# Designing a minibinder against a PTS sugar transporter subunit IIA

The target is PTS sugar transporter subunit IIA from Myxococcia.

Target sequence: MRFSDLLTPARISTTLRVSSKDEALEALGHLLIQDSELSEASTVIQVLRDRESLASTGVGDEVAIPHGRLPNLTQIIAAIAIAPDGVDFDSIDRRPVRIFVAVLAPDRAPGDHLRVLARVSRLLRDARVRAELIAATSPDQVLSILLAEEAQLR

Starting minibinder: SDDDDDDLSLEEYKEFFKEFLEEFTDPGSISFRIGALQVLYDEMAAYVKRVLEDSESDEEEKEEALEFLEEIKEEYEKAVKRLRKKAKQ

Predicted starting complex, target first:
């Protein structure tokens, strides 16, 4: 399964501007319900908050991977938000986050959830990929970057 | 069989983690590699917690899950320590 298959343009933003970690999680919850089987942003936001409270998902190099599980979800879904100005997100390297990749998984797919999180990590460890994503100005540009890079993954 | 066994066996979780460790001990930002390892480790620890809380799990399953967690914790901590030493060089 490609990570790009979990996205639609409606779940991608290139213009995220928020002033706090919690506002970023709220924005991601609103993105995740777009073009999806979910209807309640508040439930999604709380799932992301609960997971984030255990340990920051700001993994460094301006990347965060907020994630969580929902019992009623039937498929893994994802959202991407680019924050050109950066967000204080309590990252492991203390740098602001500019690339948010949010992932929601069903409770019944723990192996698939791990595989998606690992794939996101593989894509975003490349500094060129991160720079292209940060410079992207449209959801279609983000998708094109990801599709090209996933074609190169082994 | 139609779900392609979404759940991994304990042995499959171990193999997955070892493959991930090999991939992430090579080049790239040290901070990012530690952060990515922690995300994956935390998800595996959450799996163990679900097994321990599941009323359908017997004592043997719980013991196996705890042994699994201890093993991957040791490998995770060794990898983080190695990465931190590289940061000092």
């Amino acid at each position: 399964m490609r990570f790009s298959d979990l996205l639609t343009p409606a779940r991608i933003s290139t213009t995220l501007r928020v002033s706090s970690k919690d506002e970023a999680l709220e924005a991601l919850g609103h993105l995740l319900i777009q073009d999806s089987e979910l209807s309640e942003a508040s439930t999604v936001i709380q799932v992301l908050r609960d997971r984030e409270s255990l340990a920051s998902t700001g993994v460094g190099d301006e990347v965060a991977i907020p994630h969580g599980r929902l019992p009623n979800l039937t498929q893994i879904i994802a959202a991407i938000a680019i924050a050109p100005d950066g967000v204080d997100f309590d990252s492991i390297d203390r740098r602001p986050v500019r690339i948010f990749v949010a992932v929601l998984a069903p409770d019944r797919a723990p192996g698939d959830h791990l595989r998606v999180l690992a794939r996101v990590s593989r894509l975003l460890r490349d500094a060129r990929v991160r720079a292209e994503l940060i410079a992207a100005t449209s959801p279609d540009q983000v998708l094109s970057i990801l599709l090209a890079e996933e074609a190169q993954l082994r | 069989s139609d779900d392609d066994d979404d759940d991994l066996s304990l042995e499959e979780y171990k193999e997955f983690f070892k493959e991930f460790l090999e991939e992430f001990t090579d080049p790239g930002s040290i901070s990012f590699r530690i952060g990515a390892l922690q995300v994956l480790y935390d998800e595996m620890a959450a799996y163990v917690k679900r097994v321990l809380e599941d009323s359908e799990s017997d004592e043997e399953e719980k013991e196996e899950a705890l042994e699994f967690l201890e093993e991957i914790k040791e490998e995770y901590e060794k990898a983080v320590k190695r990465l931190r030493k590289k940061a000092k060089q």

Every structure and binding outcome here comes from a computer prediction, not from an experiment.

## Design 1: F16L

Phe16, in the binder's first helix, lies against Leu114, Arg115 and Ala118 of the target. With leucine in its place, predicted binding is about the same. Leu16 no longer reaches Ala118 but still covers the other two, so a smaller hydrophobic side chain seems sufficient. The starting design remains the current lead.

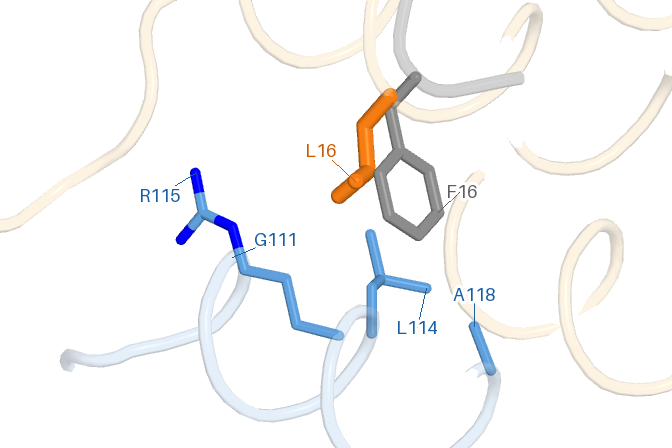
F16L beside Gly111, Leu114, Arg115 and Ala118, with the old side chain in gray, the new one in orange and target residues in blue. Dashes in these pictures mark polar contacts in a single prediction; a bond that most other predictions lack is treated as absent in the text.

## Design 2: D42P

Asp42, in the binder's second helix, only grazes the target's Arg51 and Ala55. The proline variant scores level with the current lead and is not kept. Pro42 has no lasting target contact, and the binder shifts: its Ser29 loses a hydrogen bond to target Asp61, while its Ser31 gains one to the backbone of target Val59. These changes may offset each other.

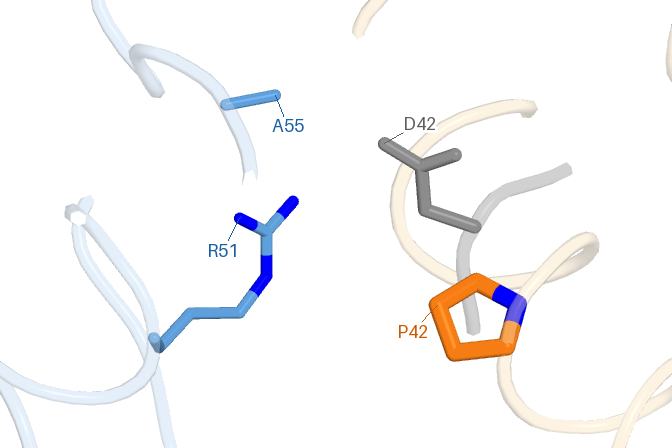
D42P with the target's Arg51 and Ala55.

## Design 3: I34L

The binder's Ile34, also in the second helix, rests on Ile92 in a target loop. Changing it to leucine makes the modelled interaction weaker. Leu34 hardly reaches Ile92. The two side chains are the same size, so the position of the branch probably matters, with isoleucine placing its bulk where the target can meet it.

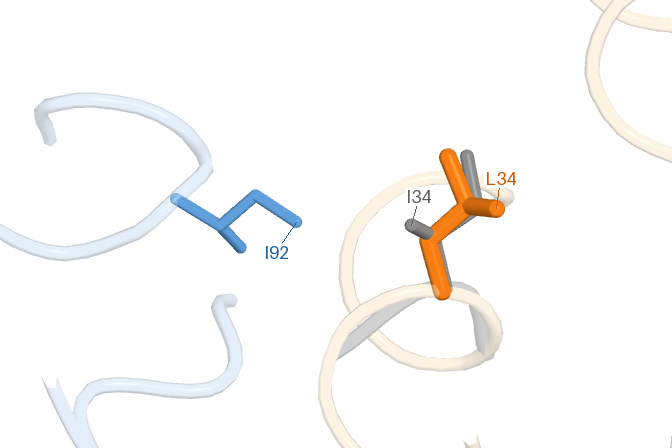
I34L with the target's Ile92.

## Design 4: D7K

Asp7 sits in the binder's acidic N-terminal loop and touches the target's Pro110. Reversing its charge with lysine leaves predicted binding essentially unchanged. Lys7 finds no stable partner on the target, which suggests the original contact contributes little. The current lead stays.

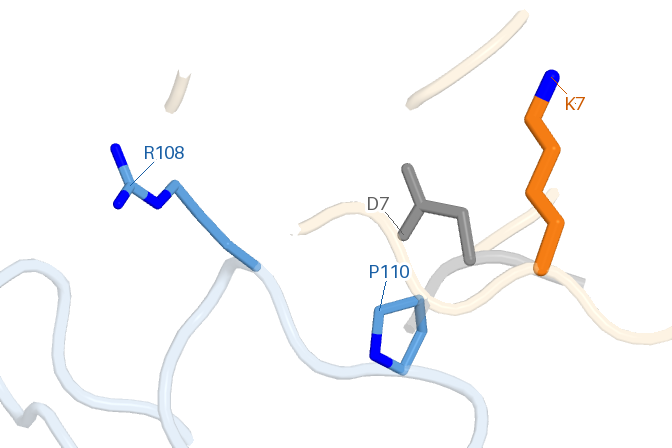
D7K with the target's Arg108 and Pro110.

## Design 5: S29T

Ser29, in the loop before the binder's second helix, hydrogen-bonds to the target's Asp61. The threonine version is predicted to bind more weakly. Thr29 keeps the bond and also presses against Asp61, so no lost contact explains the drop. Its extra methyl group may sit poorly beside a charged carboxylate.

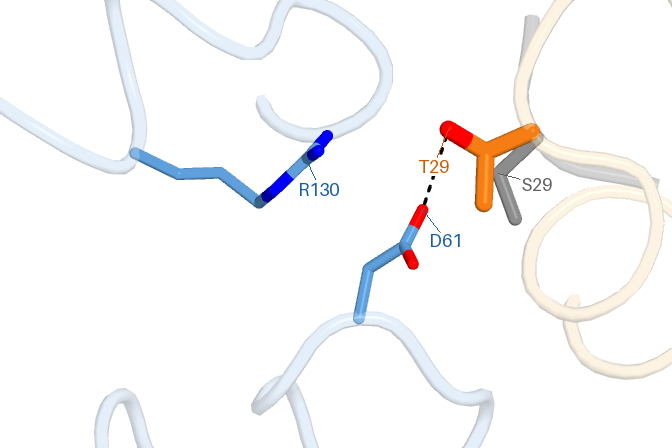
S29T with the target's Asp61 and Arg130.

## Design 6: L40G

From the binder's second helix, Leu40 covers a hydrophobic patch formed by the target's Leu114, Leu117 and Ala118. With glycine here, the design scores below the current lead. Gly40 only brushes Leu114, and although binder Phe20 now meets that residue, binder Tyr13 leaves it. Removing the side chain likely leaves the patch poorly filled, and glycine also tends to loosen helices.

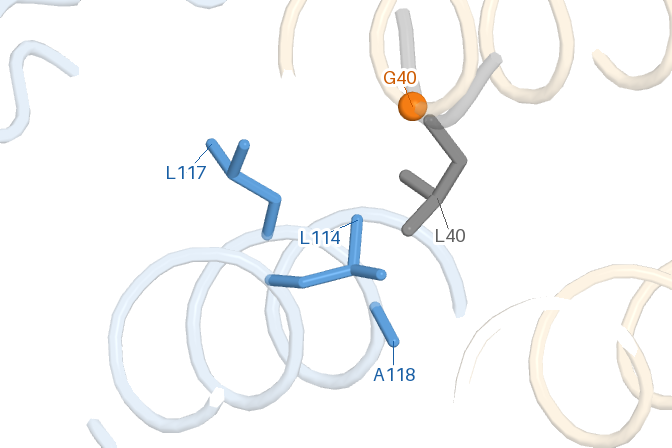
L40G with the target's Leu114, Leu117 and Ala118.

## Design 7: F32Y

Phe32, near the start of the binder's second helix, nestles among the target's Val59, Asp61, Val63, Ser121, Leu124 and Arg125. When it becomes tyrosine, the modelled interaction gets stronger. Tyr32 retains all this packing and adds a hydrogen bond to the backbone of Ser121. The pocket is part hydrophobic and part polar, which plausibly suits a ring carrying a hydroxyl. F32Y becomes the current lead.

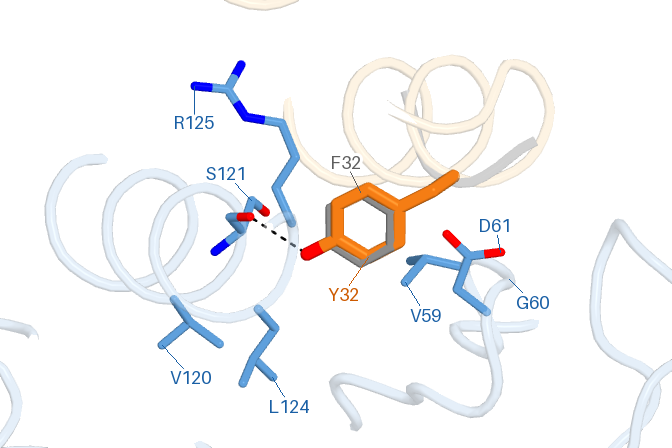
F32Y among the target's Val59, Gly60, Asp61, Val120, Ser121, Leu124 and Arg125.

## Design 8: V39L

Val39, midway along the binder's second helix, makes only glancing contact with the target's Arg51, Val59, His67 and Leu117. Leucine brings no real change in predicted binding. The longer side chain settles against target Thr57, Val59, Ile65 and His67, so there is evidently room for it in this pose, but the added contact yields no advantage. Valine stays.

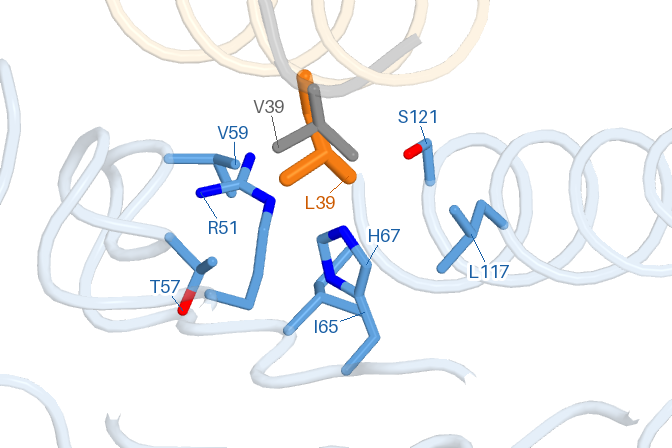
V39L with the target's Arg51, Thr57, Val59, Ile65, His67, Leu117 and Ser121.

## Design 9: A36P

Ala36, one turn beyond Tyr32 in the binder, lightly touches the target's Val59 and Ser121. With proline there, the design is predicted to bind more tightly and becomes the current lead, carrying both F32Y and A36P.

Pro36 sits against Ser121, and the binder moves on the target. Its Leu8 and Tyr13 pick up target Pro110, and its Phe16 trades target Ala118 for Gly111. In the new pose, binder Val39 is well seated and binder Asp42 forms a salt bridge with target Arg51. Proline restricts the backbone and can bend a helix, so the gain may come from this reseating as much as from its own contact.

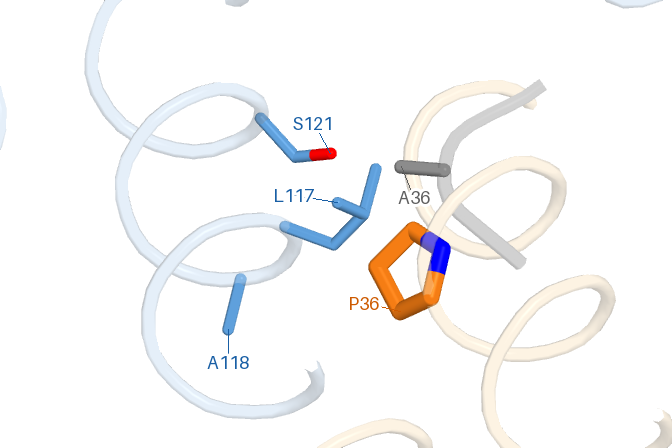
A36P with the target's Leu117, Ala118 and Ser121, the old binder laid onto the new pose.

## Design 10: Y13F

Tyr13, in the binder's first helix, leans on the target's Pro110 and Leu114. Removing its hydroxyl to give phenylalanine makes predicted binding much weaker. Phe13 keeps both contacts and adds target Gly111, but the pose shifts, separating binder Leu8, Phe16 and Phe20 from target Pro110, Gly111 and Leu114, respectively. The hydroxyl may help hold the arrangement, though it has no hydrogen bond to the target that would explain such a large loss.

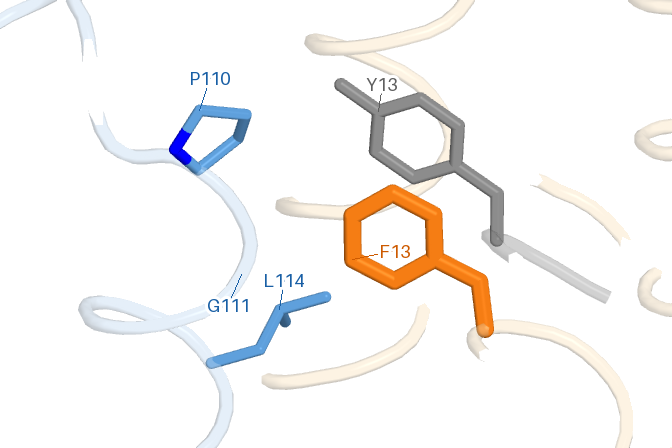
Y13F with the target's Pro110, Gly111 and Leu114.

## Design 11: V39L

This mutation returns, now alongside Pro36. In the current lead, binder Val39 fits against the target's His67, His113, Leu114 and Leu117. This time the leucine variant scores far below the current lead.

Leu39 reaches for target Thr57, Val59, Ile65 and His67, just as in design 8, giving up His113, Leu114 and Leu117 as the binder shifts. Leucine apparently suits the earlier pose but not the one that came with proline. A mutation tolerated in one background can be costly in the next.

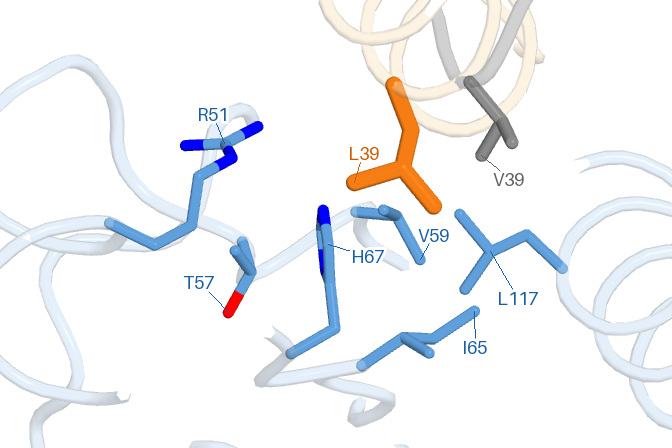
V39L with the target's Arg51, Thr57, Val59, Ile65, His67 and Leu117, the old binder laid onto the new pose.

## Design 12: L40I

The binder's Leu40 now rests on just Leu114 of the target. Swapping it for isoleucine weakens the modelled interaction sharply. Ile40 touches both Leu114 and Leu117, yet the pose moves and the binder loses the same Leu8, Phe16 and Phe20 contacts as in design 10. Together with the glycine result, this suggests the position needs leucine's shape as well as its bulk.

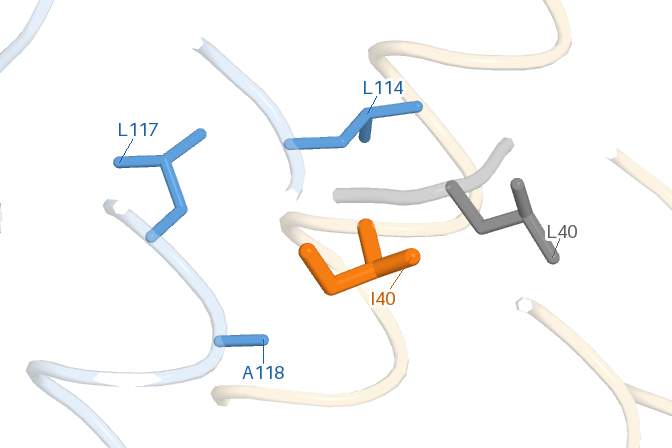
L40I with the target's Leu114, Leu117 and Ala118, the old binder laid onto the new pose.

## Design 13: D42E

Binder Asp42 now lies against the target's Arg51, held by their salt bridge. Lengthening it to glutamate leaves the design about even with the current lead. Glu42 preserves the bridge and adds a hydrogen bond to target His67, while binder Gln38 leaves His67 and binder Tyr32 loses its bond to the backbone of target Leu124. Gains and losses seem to cancel, and aspartate stays.

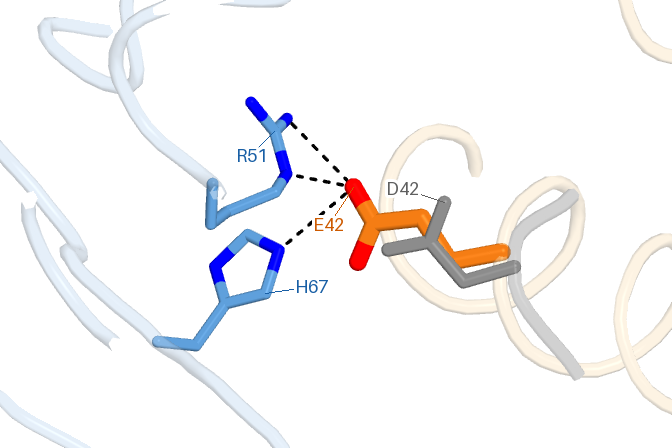
D42E with the target's Arg51 and His67.

## Design 14: Y47L

Tyr47, late in the binder's second helix, has no persistent contact with the target. The leucine variant is predicted to bind more weakly. Leu47 makes no such contact either, but the binder's Leu8, Phe16 and Phe20 each lose a target partner. The effect is probably indirect, perhaps through the way the binder's helices support one another.

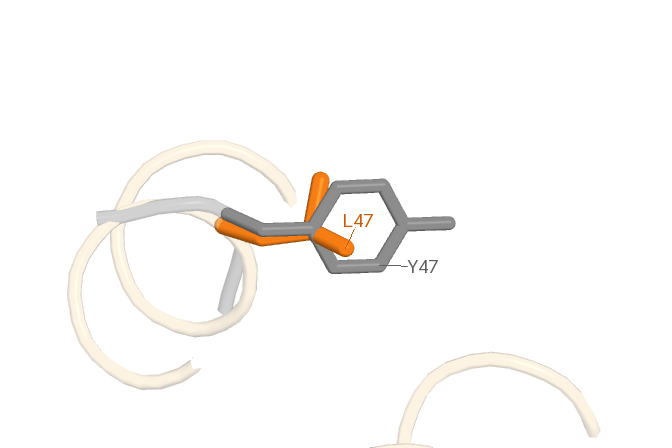
Y47L, with no target residue close enough to be drawn.

## Design 15: V39W

Here tryptophan replaces binder Val39 in its seat against the target's His67, His113, Leu114 and Leu117. Predicted binding is far weaker. Trp39 keeps the histidines and Leu117 but misses Leu114. Farther off, binder Glu23 loses its salt bridge and hydrogen bond to target Arg125, and binder Tyr32 no longer rests on target Ser121. As with leucine, a larger side chain seems too much for this spot once Pro36 is present.

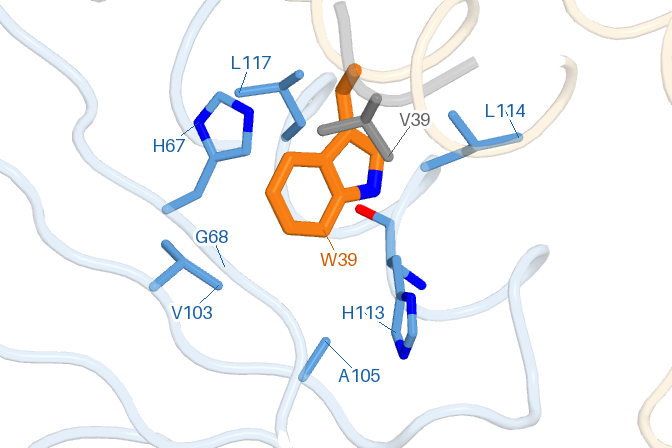
V39W with the target's His67, Gly68, Val103, Ala105, His113, Leu114 and Leu117.

## Design 16: K81A

Lys81, in the binder's third helix, does not engage the target. Trimming it to alanine makes no appreciable difference to the modelled interaction. Ala81 also stays clear, and the other contacts hold, as might be expected when a helix-friendly residue goes in away from the interface. The mutation is not carried forward.

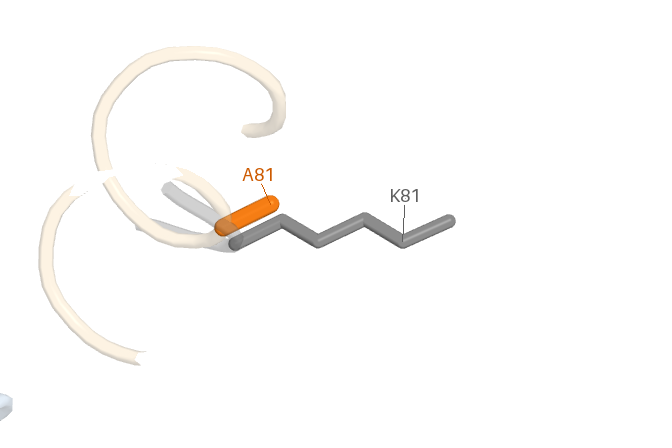
K81A, with no target residue near enough to be shown.

## Design 17: F24L

Phe24, in the loop after the binder's first helix, spreads across the target's Ser121, Arg122 and Arg125. With leucine, the design scores below the current lead. Leu24 holds on to Arg125 alone, and neighboring binder Glu23 loses its salt bridge to that arginine. A broad, flat ring likely covers these long side chains better than leucine can.

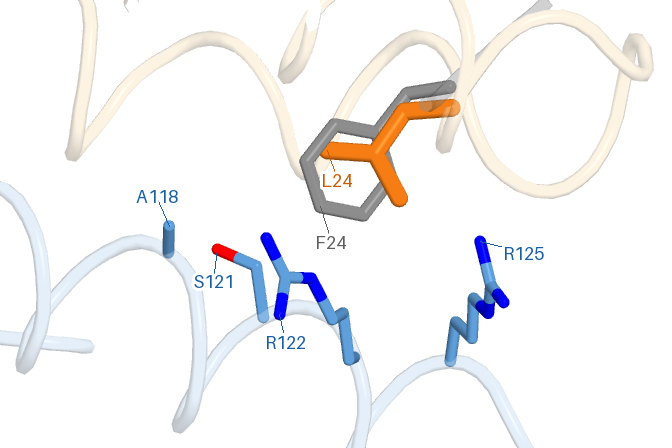
F24L with the target's Ala118, Ser121, Arg122 and Arg125.

## Design 18: V80A

Val80, in the binder's third helix, meets the target's Ile92. Shortening it to alanine gives weaker predicted binding. Ala80 scarcely reaches Ile92, and contacts from binder Phe16 and Phe20 also slip. A new salt bridge between binder Asp6 and target Arg115 does not make up for this. As in design 3, close hydrophobic contact with Ile92 appears to matter.

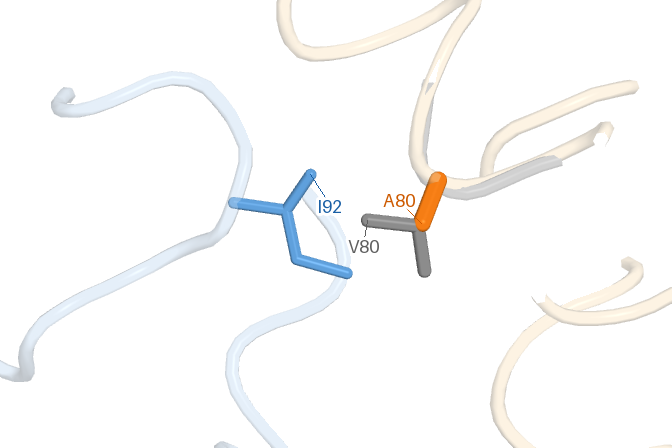
V80A with the target's Ile92.

## The final design

The best overall is design 9, which differs from the start only by F32Y and A36P. It scores far above the starting design, and its interface is predicted with confidence.

Final sequence: SDDDDDDLSLEEYKEFFKEFLEEFTDPGSISYRIGPLQVLYDEMAAYVKRVLEDSESDEEEKEEALEFLEEIKEEYEKAVKRLRKKAKQ

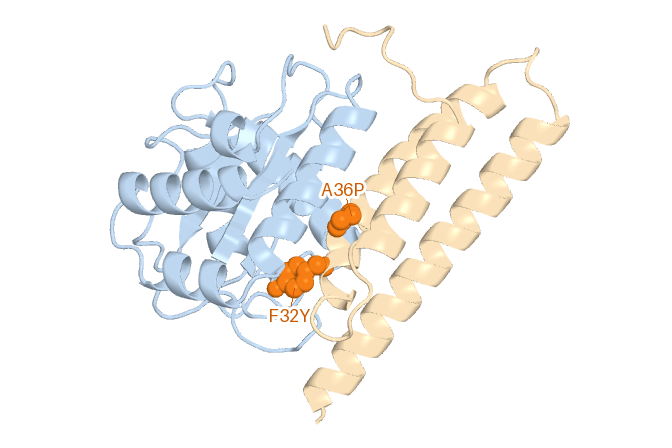
The whole final complex, with the target in pale blue, the binder in pale orange and the side chains that differ from the start as orange spheres.

## What this target wants from a binder

The predictions favor hydrophobic and aromatic cover along the target surface from Pro110 to Arg125, supplied by binder Tyr13, Phe16, Phe20, Phe24 and Leu40. Position 13 prefers tyrosine to phenylalanine, position 24 prefers its ring to leucine, and position 40 prefers leucine to glycine or isoleucine. Position 16 accepted leucine in the starting design.

In the second helix, they favor tyrosine at 32, which in the final model both fills a pocket and hydrogen-bonds to target Asp61, Arg130 and the backbone of Leu124. Proline is preferred to alanine at 36, and with it a compact valine at 39, against target His67, His113, Leu114 and Leu117. Binder Ile34 and Val80 each provide the reach to meet target Ile92.

Around this core, binder Glu23, Asp42 and Glu43 pair with target Arg125, Arg51 and Arg69, respectively. Only position 42 was varied: glutamate does as well as aspartate, and proline was tolerated before the bridge formed. Positions 7 and 81 also appear forgiving.

The predictions argue against enlarging position 39 alongside Pro36, loosening the contact with target Ile92, and replacing binder Ser29 with threonine or Tyr47 with leucine. Above all, they favor side chains that preserve the overall pose, since several mutations that add local contacts still weaken the modelled interaction.